# Mutating a nanobody against a DUF7674 domain-containing protein

A phenylalanine set in a helix is the most distinctive residue of this site on the target, a DUF7674 domain-containing protein from Planctomycetia. The rest of the site mixes aliphatic side chains with glutamates and arginines. The binder is a 124-residue nanobody (VHH), numbered sequentially along its chain.

Target sequence: MSAGREEFLSRLAANFPDVVAGFGPYSAGLLHCEVGDFRQATERAMDNGRLWEAERHFRLVAELLAVAGPELRNALEISYLEDLALGEFTPRGTEPCGSGCHGN

Starting nanobody: QVQLVESGGGLVQAGGSLRLSCAASRRTFRLFIVAWFRQAPGKEREFVAKISRNGGSTTYGDSVKGRFTISRDNAEYLVYLQMDSLKPEDTAVYYCAAALMDFGPGDQDAIHYWGQGTQVTVSS

Predicted starting complex, target first:
Amino acid sequence: MSAGREEFLSRLAANFPDVVAGFGPYSAGLLHCEVGDFRQATERAMDNGRLWEAERHFRLVAELLAVAGPELRNALEISYLEDLALGEFTPRGTEPCGSGCHGN
Amino acid sequence: QVQLVESGGGLVQAGGSLRLSCAASRRTFRLFIVAWFRQAPGKEREFVAKISRNGGSTTYGDSVKGRFTISRDNAEYLVYLQMDSLKPEDTAVYYCAAALMDFGPGDQDAIHYWGQGTQVTVSS
Repeated sequence: MSAGREEFLSRLAANFPDVVAGFGPYSAGLLHCEVGDFRQATERAMDNGRLWEAERHFRLVAELLAVAGPELRNALEISYLEDLALGEFTPRGTEPCGSGCHGN
Repeated sequence: QVQLVESGGGLVQAGGSLRLSCAASRRTFRLFIVAWFRQAPGKEREFVAKISRNGGSTTYGDSVKGRFTISRDNAEYLVYLQMDSLKPEDTAVYYCAAALMDFGPGDQDAIHYWGQGTQVTVSS
């Protein structure tokens, strides 16, 4: 009954197809990278004043956390929530993803 | 994993004051709507107060309105509950709680993270 990568991608594609279309060329199949790309889309929405869109992203994350299995929960916590920049103390985008995505 | 740790509980005389703190282990704390709940022995967990992500909106339970103040310091990843004019009926374990989306006072299923709680005892 727990949600994993397939459910995450299915729901992301249904609600935010442009986000999925914009995934980096090496993200496919790597859950932490895919979640990280989603996080970056949220950061762009916030930077561009599209706070309504960012709230829709948060809603999906909240819904997924309620049903996530361990792998998806870990990716959402580490590659989405922990890395999400709000700009208050660290301007958004000042710590780019280095040579790779977070491991699982 | 996000961890919430409450502190500042203790024993206080009726009419006195206490300030509770909720600290988070991660900077993601700034993303959360944060709330305080309390539970007295034999009673259901009760909503006390909540504060929006940026601190601009606060909501209080009817039994504490006017006596308790919730605030946050996003620079230090802290949320506070200032409790003034304390009464014996405020005696409870107080829990810090965090959610990504707004919720009604009775909608505890929306809470993603709970602290372990801190005891507040108000003597008459």

All structures and outcomes here are computed predictions, untested by experiment. Each round mutates the parent, the best design so far, and is judged against it.

## Round 1: L100K

L100K, in CDR3, is predicted to destabilize the complex with the target. It puts a positive charge in place of a hydrophobic side chain. Neither the starting design nor the variant has a reliable pose, so no contact explains the result.

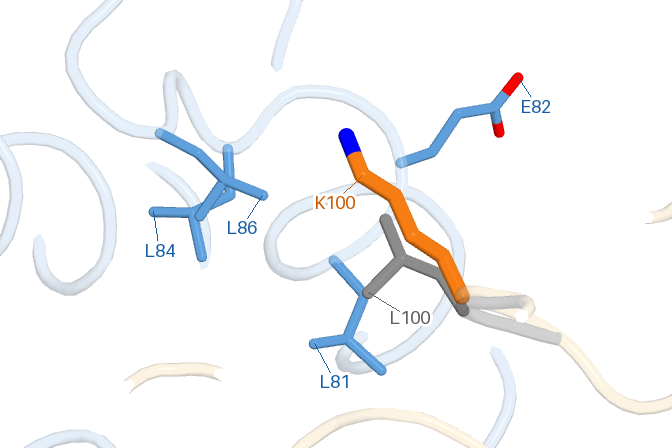
L100K near target Leu81, Glu82 and Leu84, with the old binder laid onto the new pose (old side chain gray, new one orange, target residues blue). In every panel, a dashed line is a polar contact in that particular model; the discussion ignores those that don't recur across predictions.

## Round 2: M101W

The computed effect of M101W on binding is detrimental. A flexible CDR3 methionine becomes a bulky, rigid indole, and the binder's placement remains uncertain.

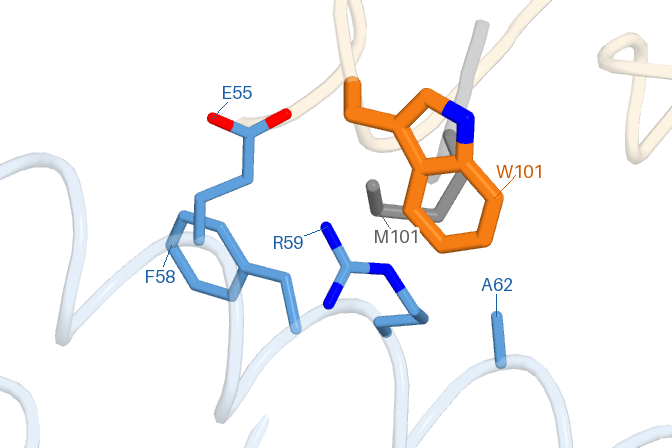
M101W with target Glu55, Phe58, Arg59 and Ala62.

## Round 3: L100Y

In silico, L100Y is expected to lower affinity for the target. Like lysine, the larger and more polar tyrosine fares worse than leucine. This may reflect a preference for a compact nonpolar side chain, although there is no dependable pose to confirm it.

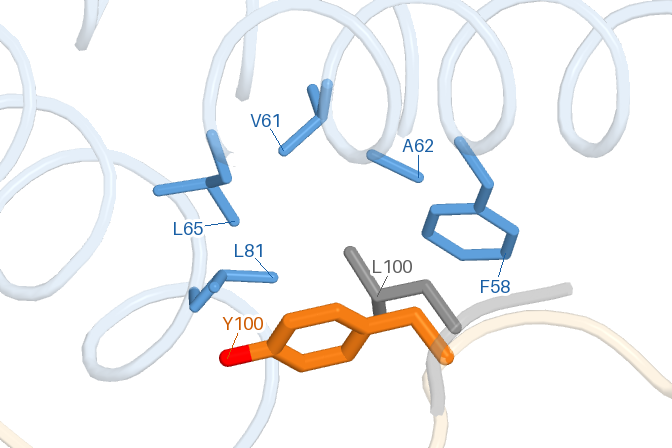
L100Y with target Phe58, Val61, Ala62, Leu65 and Leu81.

## Round 4: R27H/H112L/Y113D

R27H/H112L/Y113D destabilizes the modelled complex. CDR1 loses a positive charge, while CDR3 gains a leucine and trades an aromatic ring for an acid. The pose stays unresolved, and the three effects cannot be separated.

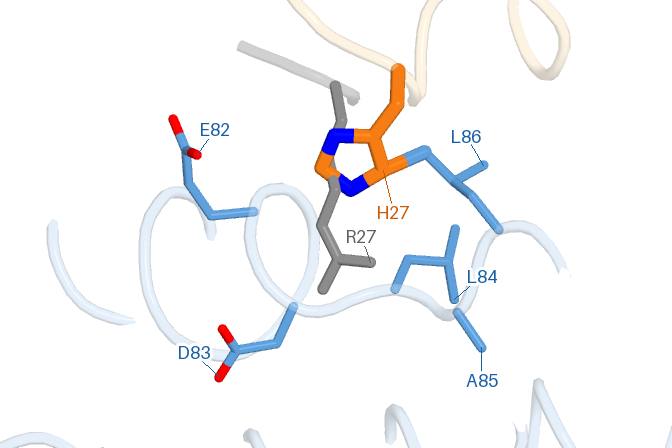
R27H with target residues Glu82 to Leu86.

## Round 5: R26L/R30F/Y113H

The predicted effect of R26L/R30F/Y113H on binding is unfavorable. Two CDR1 arginines become hydrophobic and a CDR3 tyrosine becomes a smaller ring. The added nonpolar surface does not settle the binder on the target.

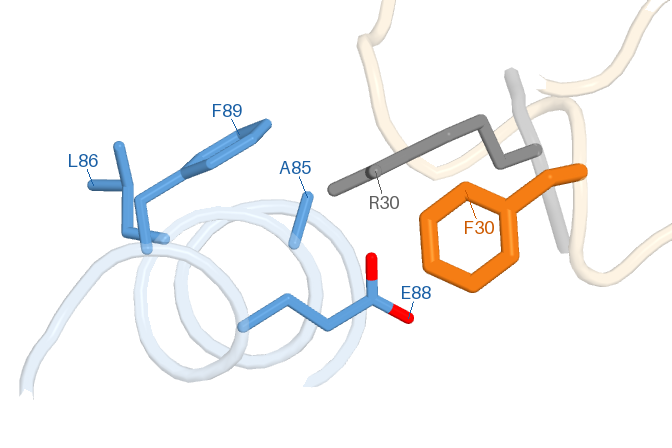
R30F with target Ala85, Leu86, Glu88 and Phe89.

## Round 6: T28K/L31I/Y113E

T28K/L31I/Y113E should, by prediction, lower affinity. It adds a positive charge to CDR1 and a negative one to CDR3, and moves the branch of side chain 31 closer to the backbone. No trustworthy contacts show which change matters.

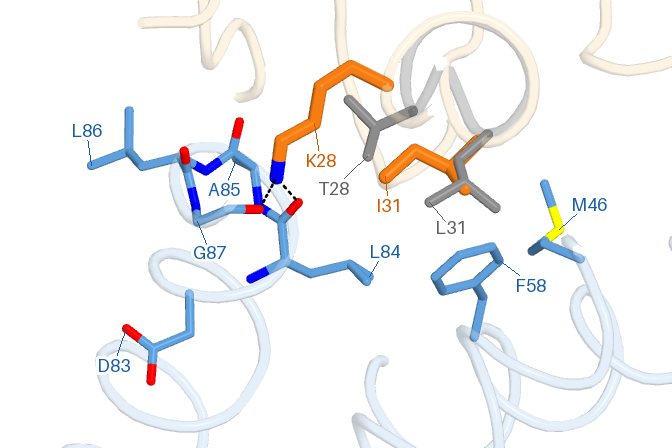
T28K and L31I with target residues including Phe58, Leu84 and Ala85, the old binder laid onto the new pose.

## Round 7: R30K

R30K leaves the predicted stability of the complex about unchanged. The swap preserves a long, positive side chain in CDR1, which may be why it is tolerated. The pose is still uncertain, and Arg30 is retained.

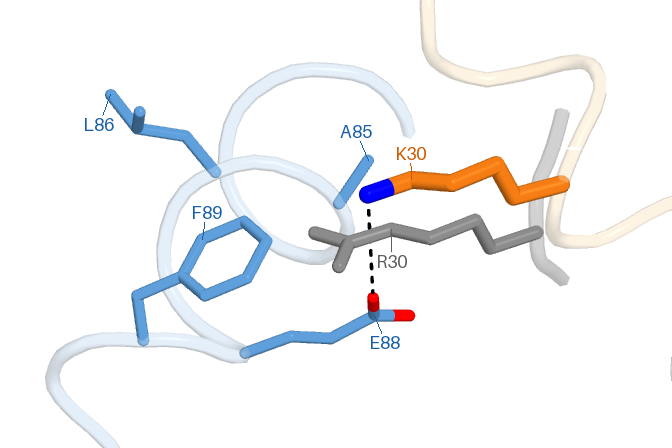
R30K with target Ala85, Leu86, Glu88 and Phe89.

## Round 8: T28K

The modelled effect of T28K alone on binding is detrimental. Replacing the small polar threonine with a long charged lysine yields no defined interface, and the starting design remains the parent.

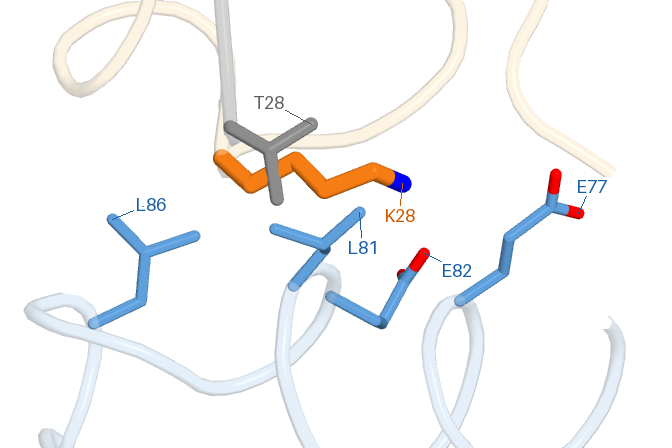
T28K with target Glu77, Leu81, Glu82 and Leu86.

## Round 9: T28W

In silico, T28W is expected to raise affinity greatly. The binder, previously without a reliable pose, now adopts one in which its Trp28 lies against target Leu81 and Glu82.

A large nonpolar side chain can cover both the leucine and the aliphatic stem of the glutamate. Since lysine at this position did harm, hydrophobic packing appears more useful here than a positive charge. The T28W variant becomes the parent.

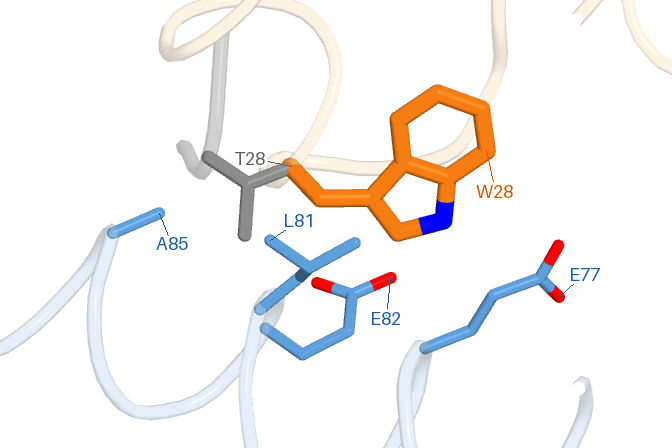
T28W with target Glu77, Leu81, Glu82 and Ala85.

## Round 10: R30N

R30N is predicted to destabilize the complex. In the parent, Arg30 hydrogen-bonds to the backbone of target Ala85, rests against Glu88 and Phe89, and forms a salt bridge with Glu88. Asn30 makes no lasting contact, probably because it is too short and lacks the charge.

Other loops lose contacts too: binder Arg53 no longer meets target Phe58, and binder Leu100 leaves target Leu81. Arg30 stays.

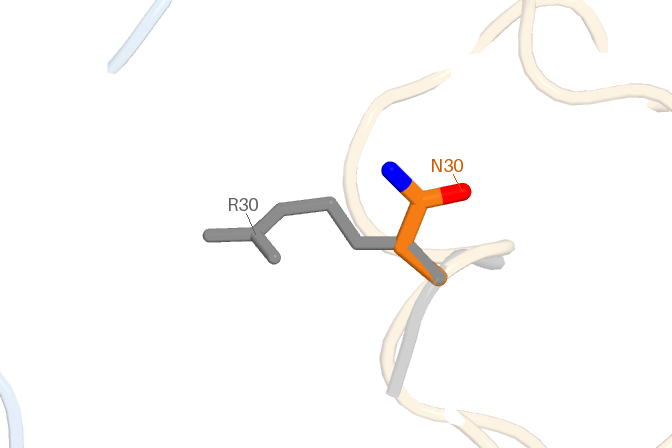
R30N with the old binder laid onto the new pose and no target residue close enough to draw.

## Round 11: H112N

The computed effect of H112N on binding is favorable. His112, in CDR3, hydrogen-bonds to the backbone of target Ala62 and leans on Ala62 and Leu65. Asn112 keeps the hydrogen bond without the packing, and binder Tyr113 loses a hydrogen bond to target Arg73.

These losses do not explain the gain, though the smaller amide may fit more easily beside the helix. H112N is carried forward with T28W.

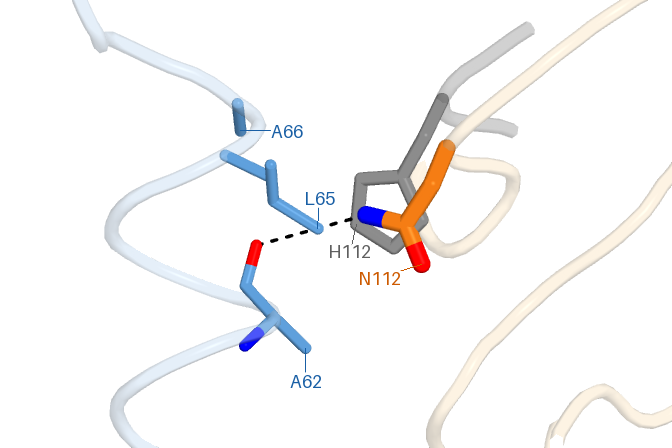
H112N with target Ala62, Leu65 and Ala66.

## Round 12: R26S/R30G/L100M

R26S/R30G/L100M is expected to lower affinity sharply. In the parent, Arg26 only grazes target Glu82, Arg30 bonds to the Ala85 backbone, and Leu100 sits among target Phe58, Val61, Ala62 and Leu81. The variant has no reliable pose.

Glycine cannot replace the reach of arginine, and methionine may fit the hydrophobic patch less well than leucine, but no single mutation can be blamed. The parent is kept.

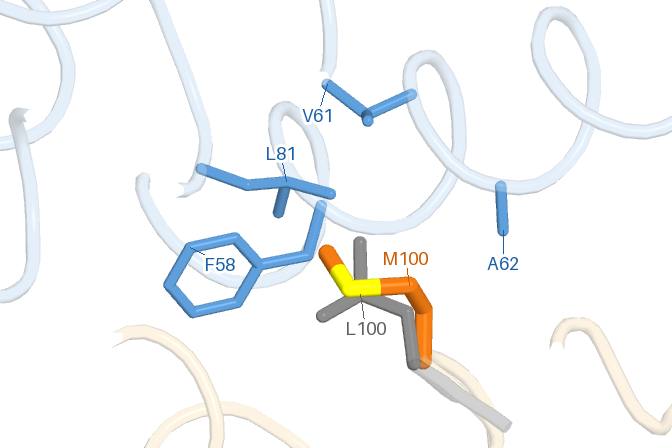
L100M with target Phe58, Val61, Ala62 and Leu81.

## Round 13: W28I/F29L/Q108L

W28I/F29L/Q108L strongly stabilizes the modelled complex. Ile28 touches target Leu81 and Glu82 as tryptophan did, so this contact does not require an aromatic ring. Binder positions 29, in CDR1, and 108, in CDR3, have no persistent target contact before or after.

New contacts appear elsewhere: binder Val2 makes a backbone hydrogen bond to target Glu77, and binder Arg26 settles against target Ile78 and Glu82. Smaller side chains at 28 and 29 may let CDR1 and the N-terminus approach more closely, but the gain belongs to the three mutations together. All three enter the parent.

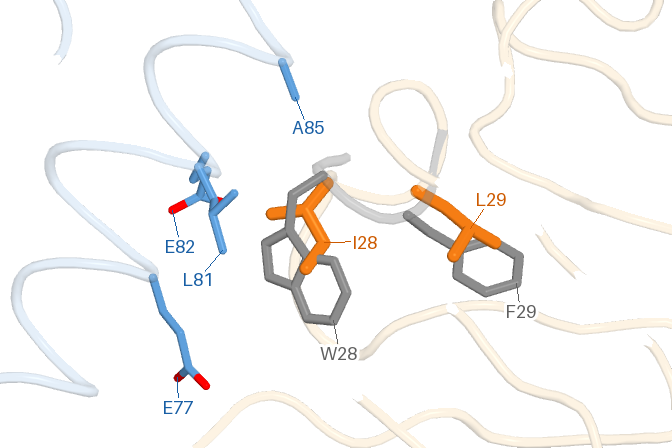
W28I and F29L with target Glu77, Leu81, Glu82 and Ala85.

## Round 14: Y113I

The predicted effect of Y113I on binding is severely detrimental. Binder Tyr113 lies against target Leu65 and Glu77 and hydrogen-bonds to Glu77, whereas with isoleucine the pose becomes uncertain.

Tyrosine seems suited to this boundary between nonpolar and acidic surface because it offers both a ring and a hydroxyl. Isoleucine is shorter and has no side-chain donor. Tyr113 is retained.

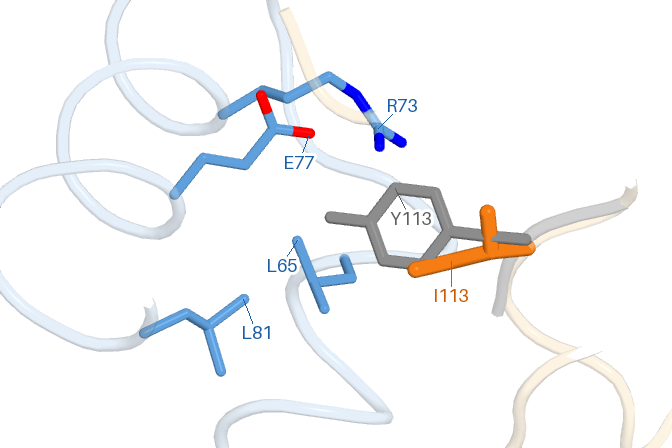
Y113I with target Leu65, Arg73, Glu77 and Leu81, the variant laid onto the parent's pose.

## Round 15: R26N/M101G/N112V

In silico, R26N/M101G/N112V is expected to reduce affinity greatly. The parent's Arg26 contacts target Ile78 and forms a salt bridge with Glu82, and its Met101 covers target Phe58 and Arg59. Its Asn112 bonds to the Ala62 backbone and by now also touches Ala62 and Leu65.

The variant cannot be placed with confidence. It gives up a charge, a hydrophobic side chain and a hydrogen-bonding amide at once, and any of these could contribute. None of the mutations is kept.

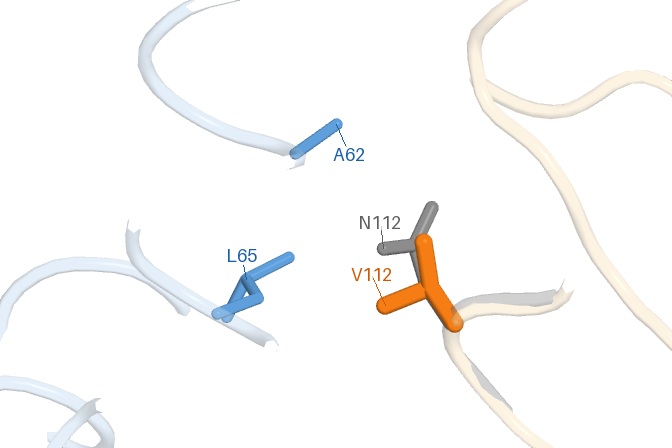
N112V with target Ala62 and Leu65, the variant laid onto the parent's pose.

## Round 16: A99L

A99L is predicted to destabilize the complex substantially. Neither alanine nor leucine at this CDR3 position makes steady contact with the target. However, framework Tyr77 of the binder loses its hydrogen bond to the target Ala85 backbone, and binder Tyr113 leaves target Leu65, while binder Met101 gains contact with target Ala62.

The effect is presumably indirect, with the extra bulk shifting the loop or its neighbors. Ala99 stays.

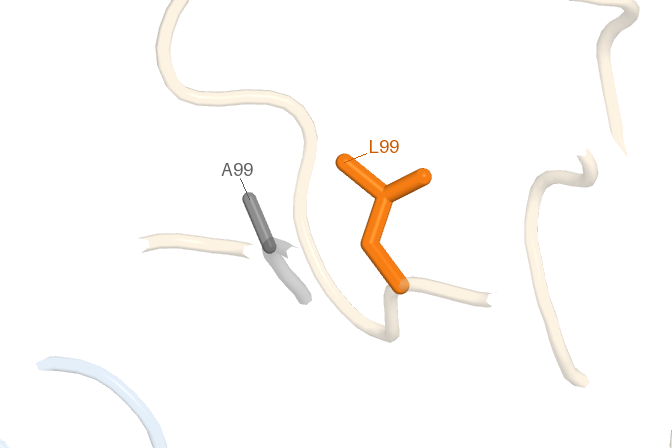
A99L, with no target residue close enough to draw.

## Round 17: R26M

The computed effect of R26M on binding is about neutral. Methionine gives up the salt bridge to target Glu82 but keeps the packing against Ile78 and Glu82 and extends it to Glu77. Binder Asn112 loses touch with target Leu65.

A long side chain may therefore matter more than charge at position 26, or the added packing may offset the losses. The parent keeps Arg26.

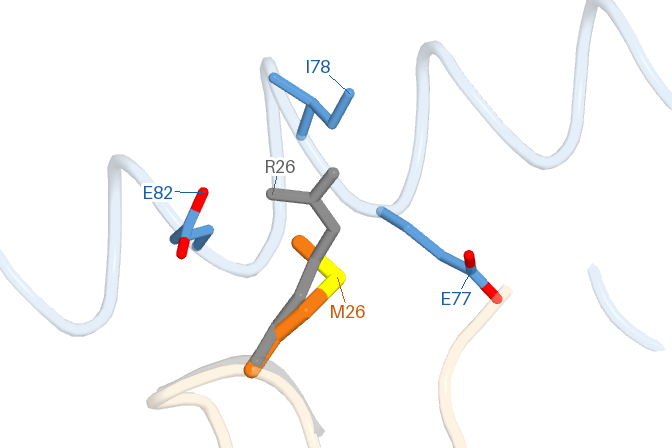
R26M with target Glu77, Ile78 and Glu82.

## Round 18: L31F/L100Y/Y113N

L31F/L100Y/Y113N should, by prediction, lower affinity steeply. In the parent, Leu31 nestles against target Leu81, Leu84 and Ala85, Leu100 occupies the patch beside target Phe58, and Tyr113 spans target Leu65 and Glu77. The variant has no dependable pose.

Aromatic rings may crowd the spaces that the leucines fill, and asparagine may be too short to stand in for tyrosine. L100Y alone was unfavorable in the starting design, but its share here is unknown. The parent is unchanged.

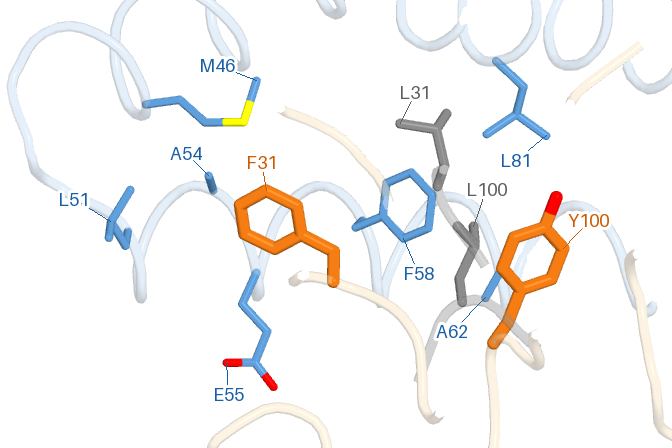
L100Y and L31F with target residues including Glu55, Phe58, Ala62 and Leu81.

## The resulting design: T28I/F29L/Q108L/H112N

The best design overall comes from round 13. Its predicted binding is far better than that of the start, and its interface is modelled with confidence.

Final nanobody: QVQLVESGGGLVQAGGSLRLSCAASRRILRLFIVAWFRQAPGKEREFVAKISRNGGSTTYGDSVKGRFTISRDNAEYLVYLQMDSLKPEDTAVYYCAAALMDFGPGDLDAINYWGQGTQVTVSS

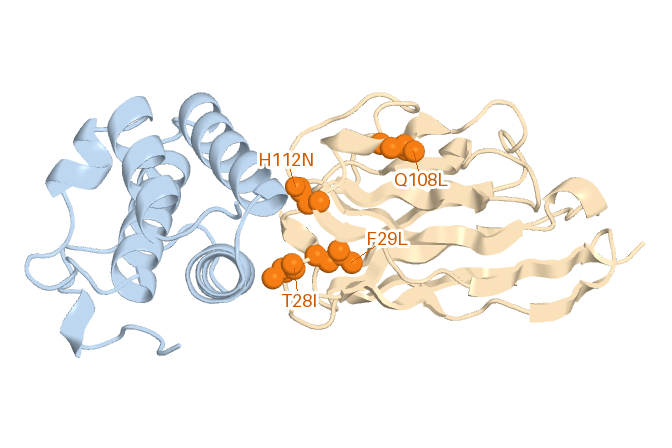
The whole final complex, with the target pale blue, the binder pale orange and the side chains that differ from the start as orange spheres.

## What this target wants from a binder

The predictions favor hydrophobic coverage of the helical surface around target Phe58 and Leu81. Binder Ile28, Leu31, Phe32 and Leu100 converge on Leu81, while binder Leu100, Met101 and Arg53 cover Phe58. Position 28 gives the clearest lesson: tryptophan establishes a pose where threonine and lysine do not, and isoleucine holds the same contacts. In the starting design, leucine at 100 and methionine at 101 outperform the single replacements tried.

Around this core, the models favor polar side chains that reach their partners. Position 30 suits a long, basic residue that bonds to the target Ala85 backbone, position 112 an asparagine that bonds to the Ala62 backbone, and position 113 a tyrosine that engages Leu65 and Glu77. Position 26 accepts either arginine or methionine along target Ile78 and Glu82. Binder Arg53 adds a salt bridge to target Glu55, and framework Val2 and Tyr77 hydrogen-bond to target Glu77 and Ala85 respectively, although no round varies these three binder residues.

The predictions argue against lysine at 28 or 100, aromatic bulk at 100 or 101, and shorter side chains at 30 or 113. They also favor keeping position 99 small, since a residue with no steady target contact can still disturb the interface around it.